The target was NirD, the small subunit of nitrite reductase from Aliikangiella coralliicola, and the binder was a 90-residue minibinder.

Target sequence: MPSENLWTDICDIQDIPPNTGVCAQLNNQQIAIFYLHPEKKLKSIDNFDPIAKASVLSRGIVAEIDGKRVVASPLYKQHFCLDSGRCLQDDEIQVATYQVRMKDNKVQALVIEEEQ

Starting design: MGELIGETIEIGNVLIYVDIIIEVKPNGKATVNAQAILFDKDSEEFDVLEVVEFPEERFEFDSKNEESKKKAKKLLDEAVKKIKEKVKKR

A model of the two together, with the target as the first chain:
Amino acid sequence: MPSENLWTDICDIQDIPPNTGVCAQLNNQQIAIFYLHPEKKLKSIDNFDPIAKASVLSRGIVAEIDGKRVVASPLYKQHFCLDSGRCLQDDEIQVATYQVRMKDNKVQALVIEEEQ
Amino acid sequence: MGELIGETIEIGNVLIYVDIIIEVKPNGKATVNAQAILFDKDSEEFDVLEVVEFPEERFEFDSKNEESKKKAKKLLDEAVKKIKEKVKKR
């Protein structure tokens, strides 16, 4: 049985090229995980683009706008902040963010147990 | 090497994203699967034409195993070949 705060291995860090994303699914939720360079940080948001209505955000282009690290949707060019999940072009749109980390050369995501 | 990175394909007016999805279940067991999403490039909204799944190609994935990673890359490559053939026959 999983623990209440289970960090789960997704892949090796070298499986994610700099400033690209990979797609994972946890608890029926499809997420995108990005490996940001030069800072060498991992960030994760929903893979579903609510504007395009398709799971494409892992294919987006990583960039920086006004000090924020963002991913540009490959279809509509709207930018989602990788820290907050907010769409920079539309304050009413936000995607979920997920906890990810690098440990022992692994990309890990935190499986969060919700209430019963 | 980018074994887990998807591919983008254009054939005529069809834009195709082919991706590997790493599914991790509550027991920590992982599987990989491929998915293709087809879009109408000529529509103003990039309308989704089809979502294609490859359930027969799904397999158990071990991130510490180099053969498992090679198999994931092969799965992606085969999905790309199949989707190209499907679209070209239209």

The site spanned the target's strand residues T8 to D12 and T20 to L26, nearby D15, P17 and K106, and a patch formed by V56, R59, P74, L75 and Y76. All structures and binding changes here were computed, with nothing measured in the lab. Substitutions always refer to the binder, and each design was made from and compared with the template, the best design up to that point.

## Design 1: I22Q+E44I

Binding with I22Q+E44I was predicted to worsen. On the binder's second strand, I22 had packed against target I10 and paired backbones with target C23 and Q25. Glutamine hydrogen-bonded to the I10 backbone but lost the packing and the C23 pairing, suggesting that a nonpolar side chain fitted better. Loop residue 44 gave up only a marginal contact with target Y76.

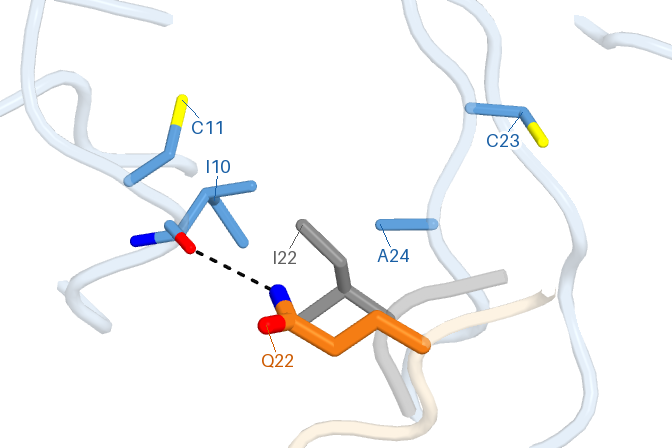
I22Q beside target I10, C11, C23 and A24, with the old side chain gray, the new one orange and target residues blue. Here and below, any dashes link polar atoms that lie close in one sampled model; the text counts only contacts that most of the models share.

## Design 2: L4F+L15R

L4F+L15R was likely a wash for predicted binding. In the N-terminal loop, phenylalanine kept leucine's contact with target D15 and added C11. On the second strand, arginine lost a faint contact with target L75. Some packing shifted elsewhere, and the template stayed.

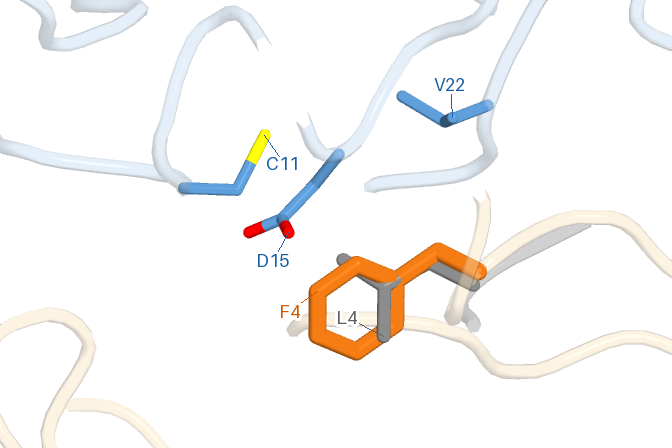
L4F with target C11, D15 and V22.

## Design 3: L15W+V24T

For L15W+V24T, the predicted outcome was a large loss of affinity. The binder adopted a different pose, with W15 against target D15 and P17, far from its former neighbor L75. V24 had packed on target T8 and L26 and paired backbones with Q25, whereas threonine only grazed target K53. Either the added bulk or the added polarity could have displaced the binder.

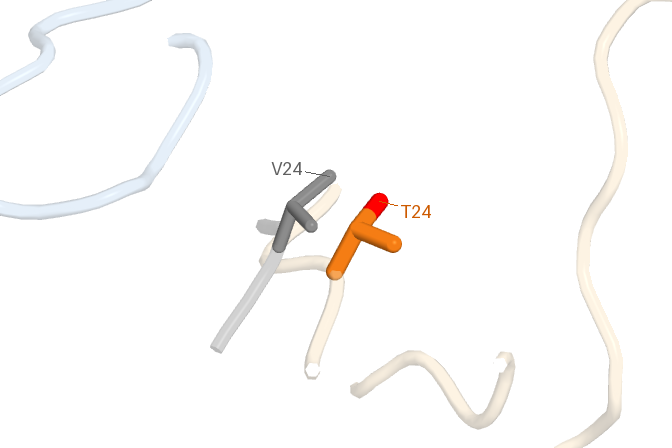
V24T, with the old binder laid onto the new pose and no target residue near enough to draw.

## Design 4: V18E+I22Y

When modeled, V18E+I22Y appeared to impair binding severely. Yet E18 gained a backbone hydrogen bond to target R59, and Y22 kept the strand pairing while packing on target I10, C11 and A24. The losses lay in the binder's loops, where S63 let go of target C11 and K106, and E45 lost a hydrogen bond to Y76. The larger ring may have nudged the binder out of position.

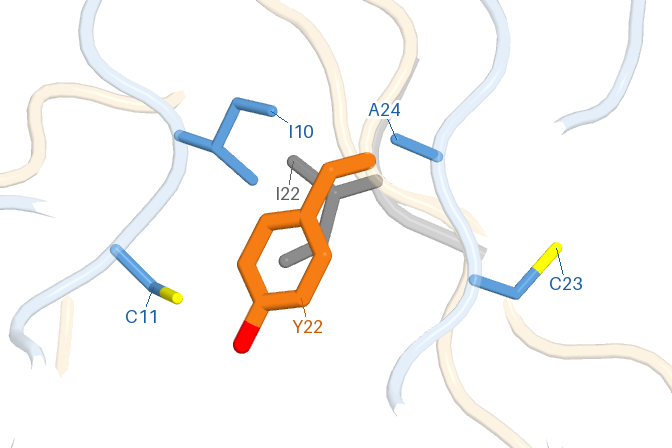
I22Y with target I10, C11, C23 and A24.

## Design 5: Y17W+I22N+K64Q

With Y17W+I22N+K64Q in place, the binder was predicted to fall far short of the template. No reliable bound structure emerged. Y17, on the second strand, had packed against target V56, R59, P74 and L75, I22 against I10, and loop residue K64 against K106. Crowding by tryptophan and lost nonpolar packing at 22 were plausible but untested causes.

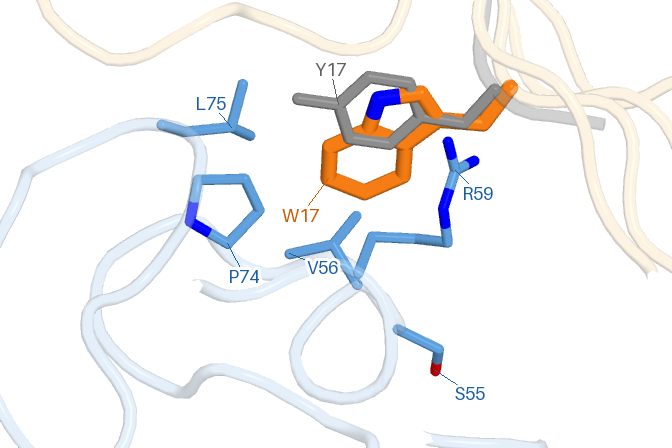
Y17W laid onto the earlier pose, with target S55, V56, R59, P74 and L75.

## Design 6: E45F+S63W

For E45F+S63W, the computed binding verdict was strongly unfavorable. Both loop residues had made hydrogen bonds, E45 to target Y76 and S63 to target K106, and the variant could not be placed with confidence. Tryptophan may have been too large for the space serine occupied beside target C11, though F45 could also have contributed.

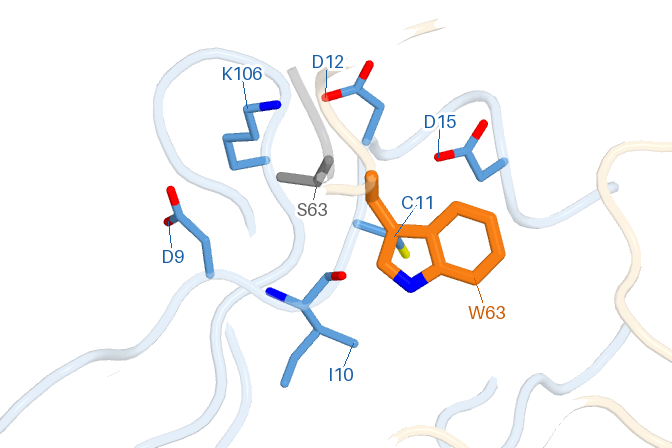
S63W laid onto the earlier pose, with target D9, I10, C11, D12, D15 and K106.

## Design 7: E3A+P26N

Predicted binding held with E3A+P26N. Alanine removed a negative charge near target D15, while loop residue 26 only brushed target N27 before and after. Binder F46 gained packing on target Y76 as E45 lost a hydrogen bond to it. Relieving the repulsion brought no evident net benefit, and the template was kept.

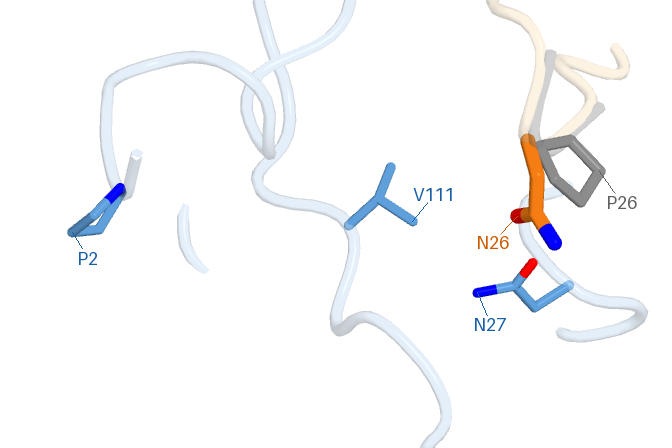
P26N with target P2, N27 and V111.

## Design 8: I5V+A30I

I5V+A30I was likely an improvement in predicted binding. The smaller valine still packed on target P17. On the third strand, A30 had made no lasting contact, whereas isoleucine just reached target D9 and I10, perhaps extending the nonpolar surface around I10. Binder E66 also no longer sat near the like-charged target D12. Neither substitution was tested alone, and both entered the template.

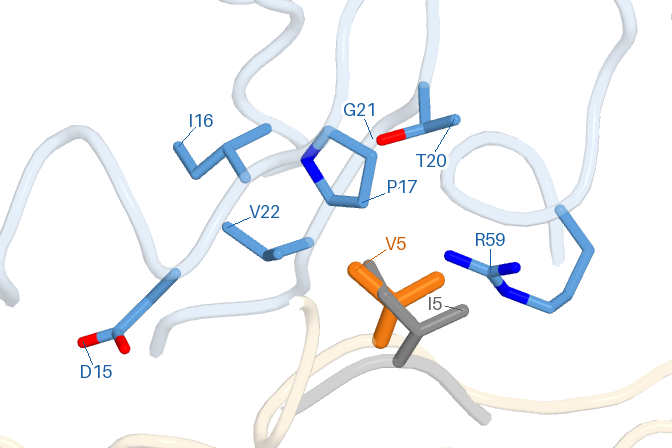
I5V with target D15, I16, P17, T20, G21, V22 and R59.

## Design 9: V5P+I21Y+E45D

The prediction for V5P+I21Y+E45D was a loss of affinity. Y21, on the second strand, added target Q25 to its C23 contact, and D45 gained a hydrogen bond to target Y76. However, proline lost the packing on target P17, and neighboring L4 moved from target D15 to V22. Proline's constrained backbone may have reshaped this loop at a cost greater than those gains.

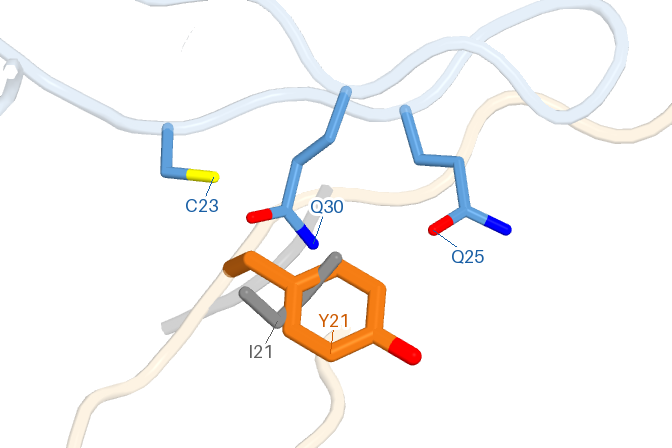
I21Y with target C23, Q25 and Q30.

## Design 10: I20H+I21W+V24L

In the model, I20H+I21W+V24L appeared to weaken binding sharply. All lay on the pairing strand, where I20 had grazed target C23, I21 had packed on it, and V24 had rested on T8 and L26. No dependable pose was found. Replacing strand-favoring, beta-branched residues with bulkier ones may have disrupted the pairing.

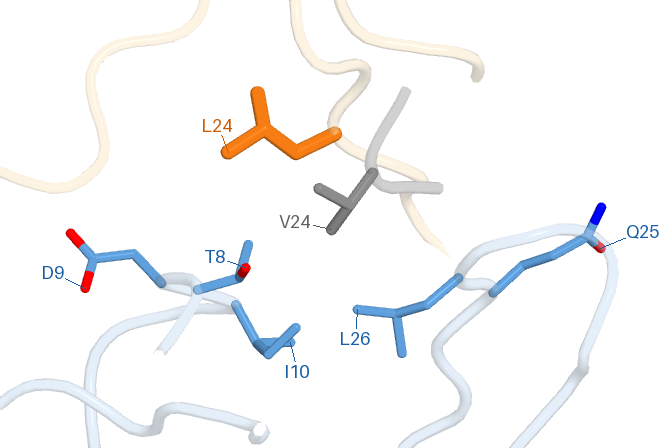
V24L laid onto the earlier pose, with target T8, D9, I10, Q25 and L26.

## Design 11: V24A+E45V

Carrying V24A+E45V, the binder appeared to match the template in predicted affinity. Alanine lost the packing on target T8 and L26 but kept the backbone pairing with Q25, and V45 kept the backbone hydrogen bond to target Y76. Both positions therefore seemed to work largely through their main chains. The template was unchanged.

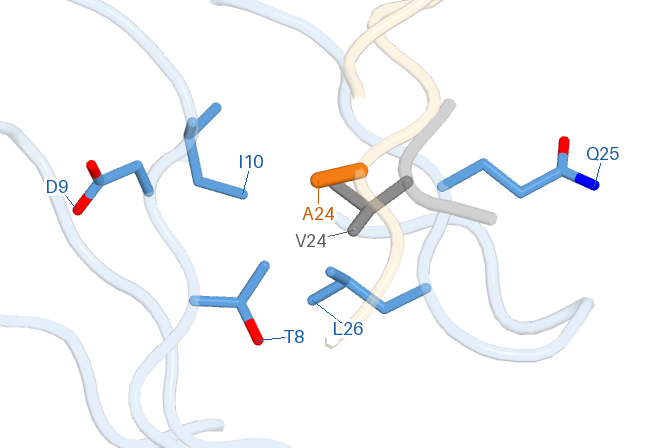
V24A with target T8, D9, I10, Q25 and L26.

## Design 12: L4G+E7I

Looking at L4G+E7I, the modeled verdict on binding was heavily unfavorable. Glycine gave up leucine's packing on target C11 and D15, and I7, on the first strand, lost a slight contact with target R59. Binder G6 also lost its backbone hydrogen bond to R59. Since phenylalanine had been tolerated, position 4 probably needed a substantial side chain to seat the loop.

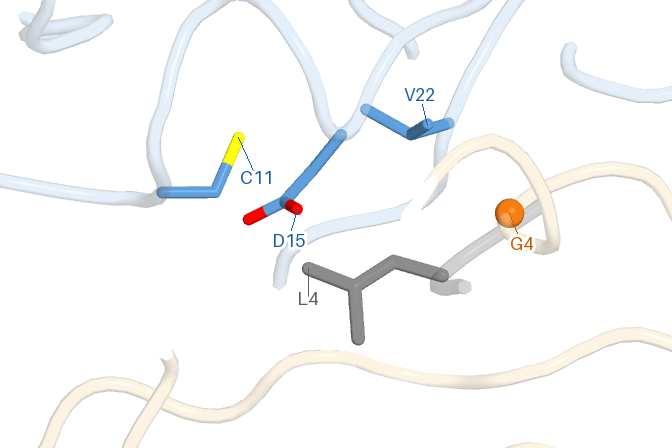
L4G with target C11, D15 and V22.

## Design 13: L15Y+I20Y

Binding with L15Y+I20Y was expected to worsen greatly. Y15 packed on target L75, which leucine had only skimmed, while position 20 stayed marginal at target C23. Along the same strand, I21 lost target C23 and V24 traded L26 for I10. The rings may have shifted the strand, but the contacts did not explain so large a drop.

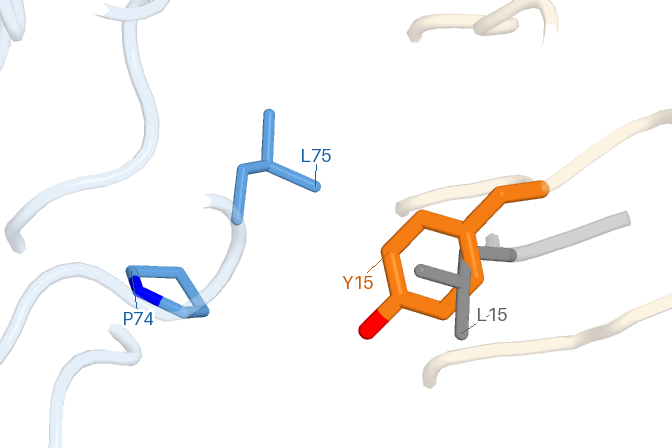
L15Y with target P74 and L75.

## Design 14: V24Q+F46Y

V24Q+F46Y was likely a major setback for predicted binding. Glutamine kept valine's contacts with target T8, L26 and Q25, while loop residue Y46 kept target L75 but lost Y76. Binder G6, Y17 and D19 lost hydrogen bonds to target R59, P74 and S58, respectively. Added polarity at either largely nonpolar spot may have unsettled the interface.

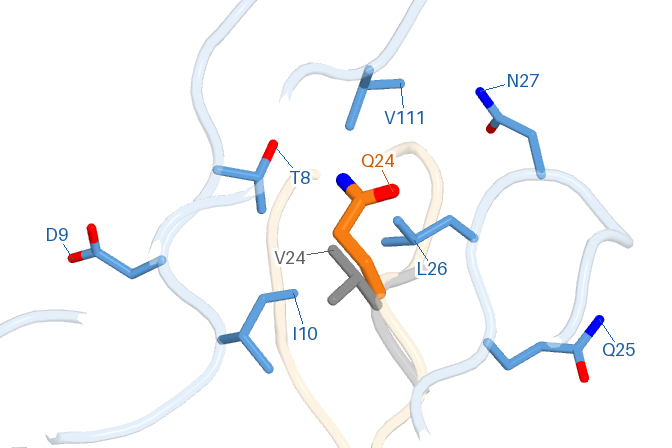
V24Q with target T8, D9, I10, Q25, L26, N27 and V111.

## Design 15: Y17F+E57G

Y17F+E57G gave a predicted gain of affinity. Phenylalanine retained the packing on target V56, R59, P74 and L75 but lost the hydroxyl's bond to the P74 backbone, which was evidently dispensable. Loop position 57 had no stable target contact in either form. The patch may have preferred a fully nonpolar residue, although glycine could have helped indirectly. Both were carried forward.

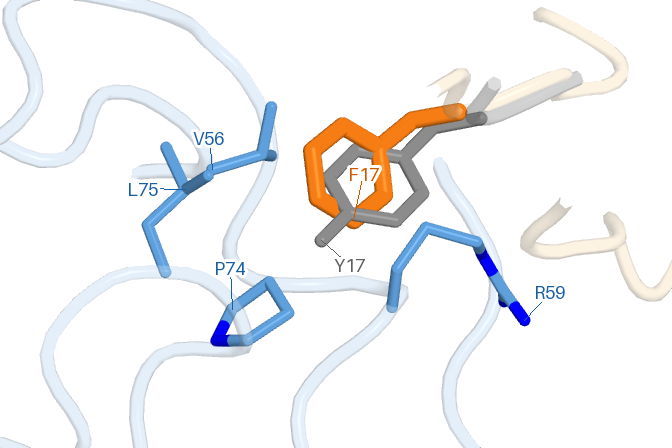
Y17F with target V56, R59, P74 and L75.

## Design 16: F17L+Q35E+V48S

Modeled together, F17L+Q35E+V48S appeared to enhance binding. Leucine touched the same target residues as phenylalanine, so no ring was required. E35, on the third strand, came lightly against target Q30, and S48, on the fourth, lost faint contacts with target K53 and A54. Binder I37 now packed on target V56, and G2 paired backbones with Q14. The smaller leucine may have let the binder settle closer, but its effect was not isolated. This design became the template.

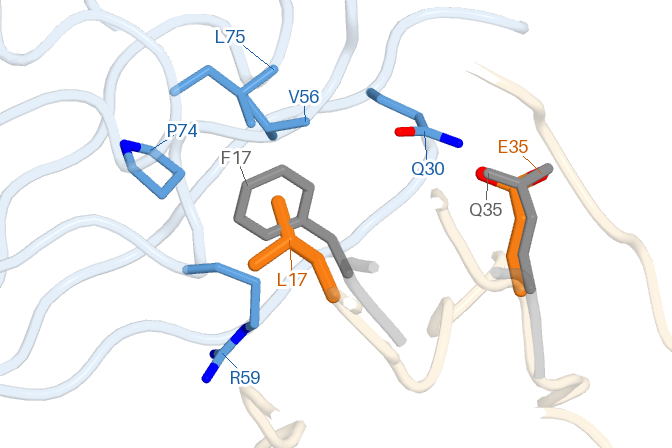
F17L and Q35E with target Q30, V56, R59, P74 and L75.

## What the predictions favored

Design 16 was the best overall, with a confidently modeled interface and predicted binding far better than the start. It carried I5V+Y17L+A30I+Q35E+V48S+E57G.

Final design: MGELVGETIEIGNVLILVDIIIEVKPNGKITVNAEAILFDKDSEEFDSLEVVEFPEGRFEFDSKNEESKKKAKKLLDEAVKKIKEKVKKR

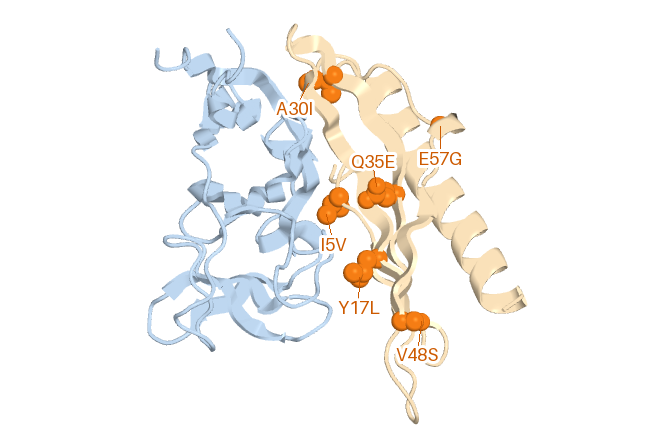
The final complex, with the target pale blue, the binder pale orange and side chains that differ from the start as orange spheres.

The predictions favored a binder strand pairing through positions 22 and 24 with target C23 and Q25, with isoleucine at 22 and a small nonpolar residue at 24. The best design added I21 against target C23 and I30 against I10. It covered the target's V56 and L75 patch with a medium-sized nonpolar residue at 17, supported by I37 and F39, and held target D15 and P17 with nonpolar residues at 4 and 5. Its polar contacts included binder D19 with target S58 and R59, S63 with K106, and K69 with D12 and D15.

Designs fared worse with polar or aromatic residues at 22, polar or larger ones at 24, rings at 15 or 20, tryptophan at 17 or 63, glycine at 4 or proline at 5. Because substitutions always came in groups, these were patterns to avoid rather than individually established causes.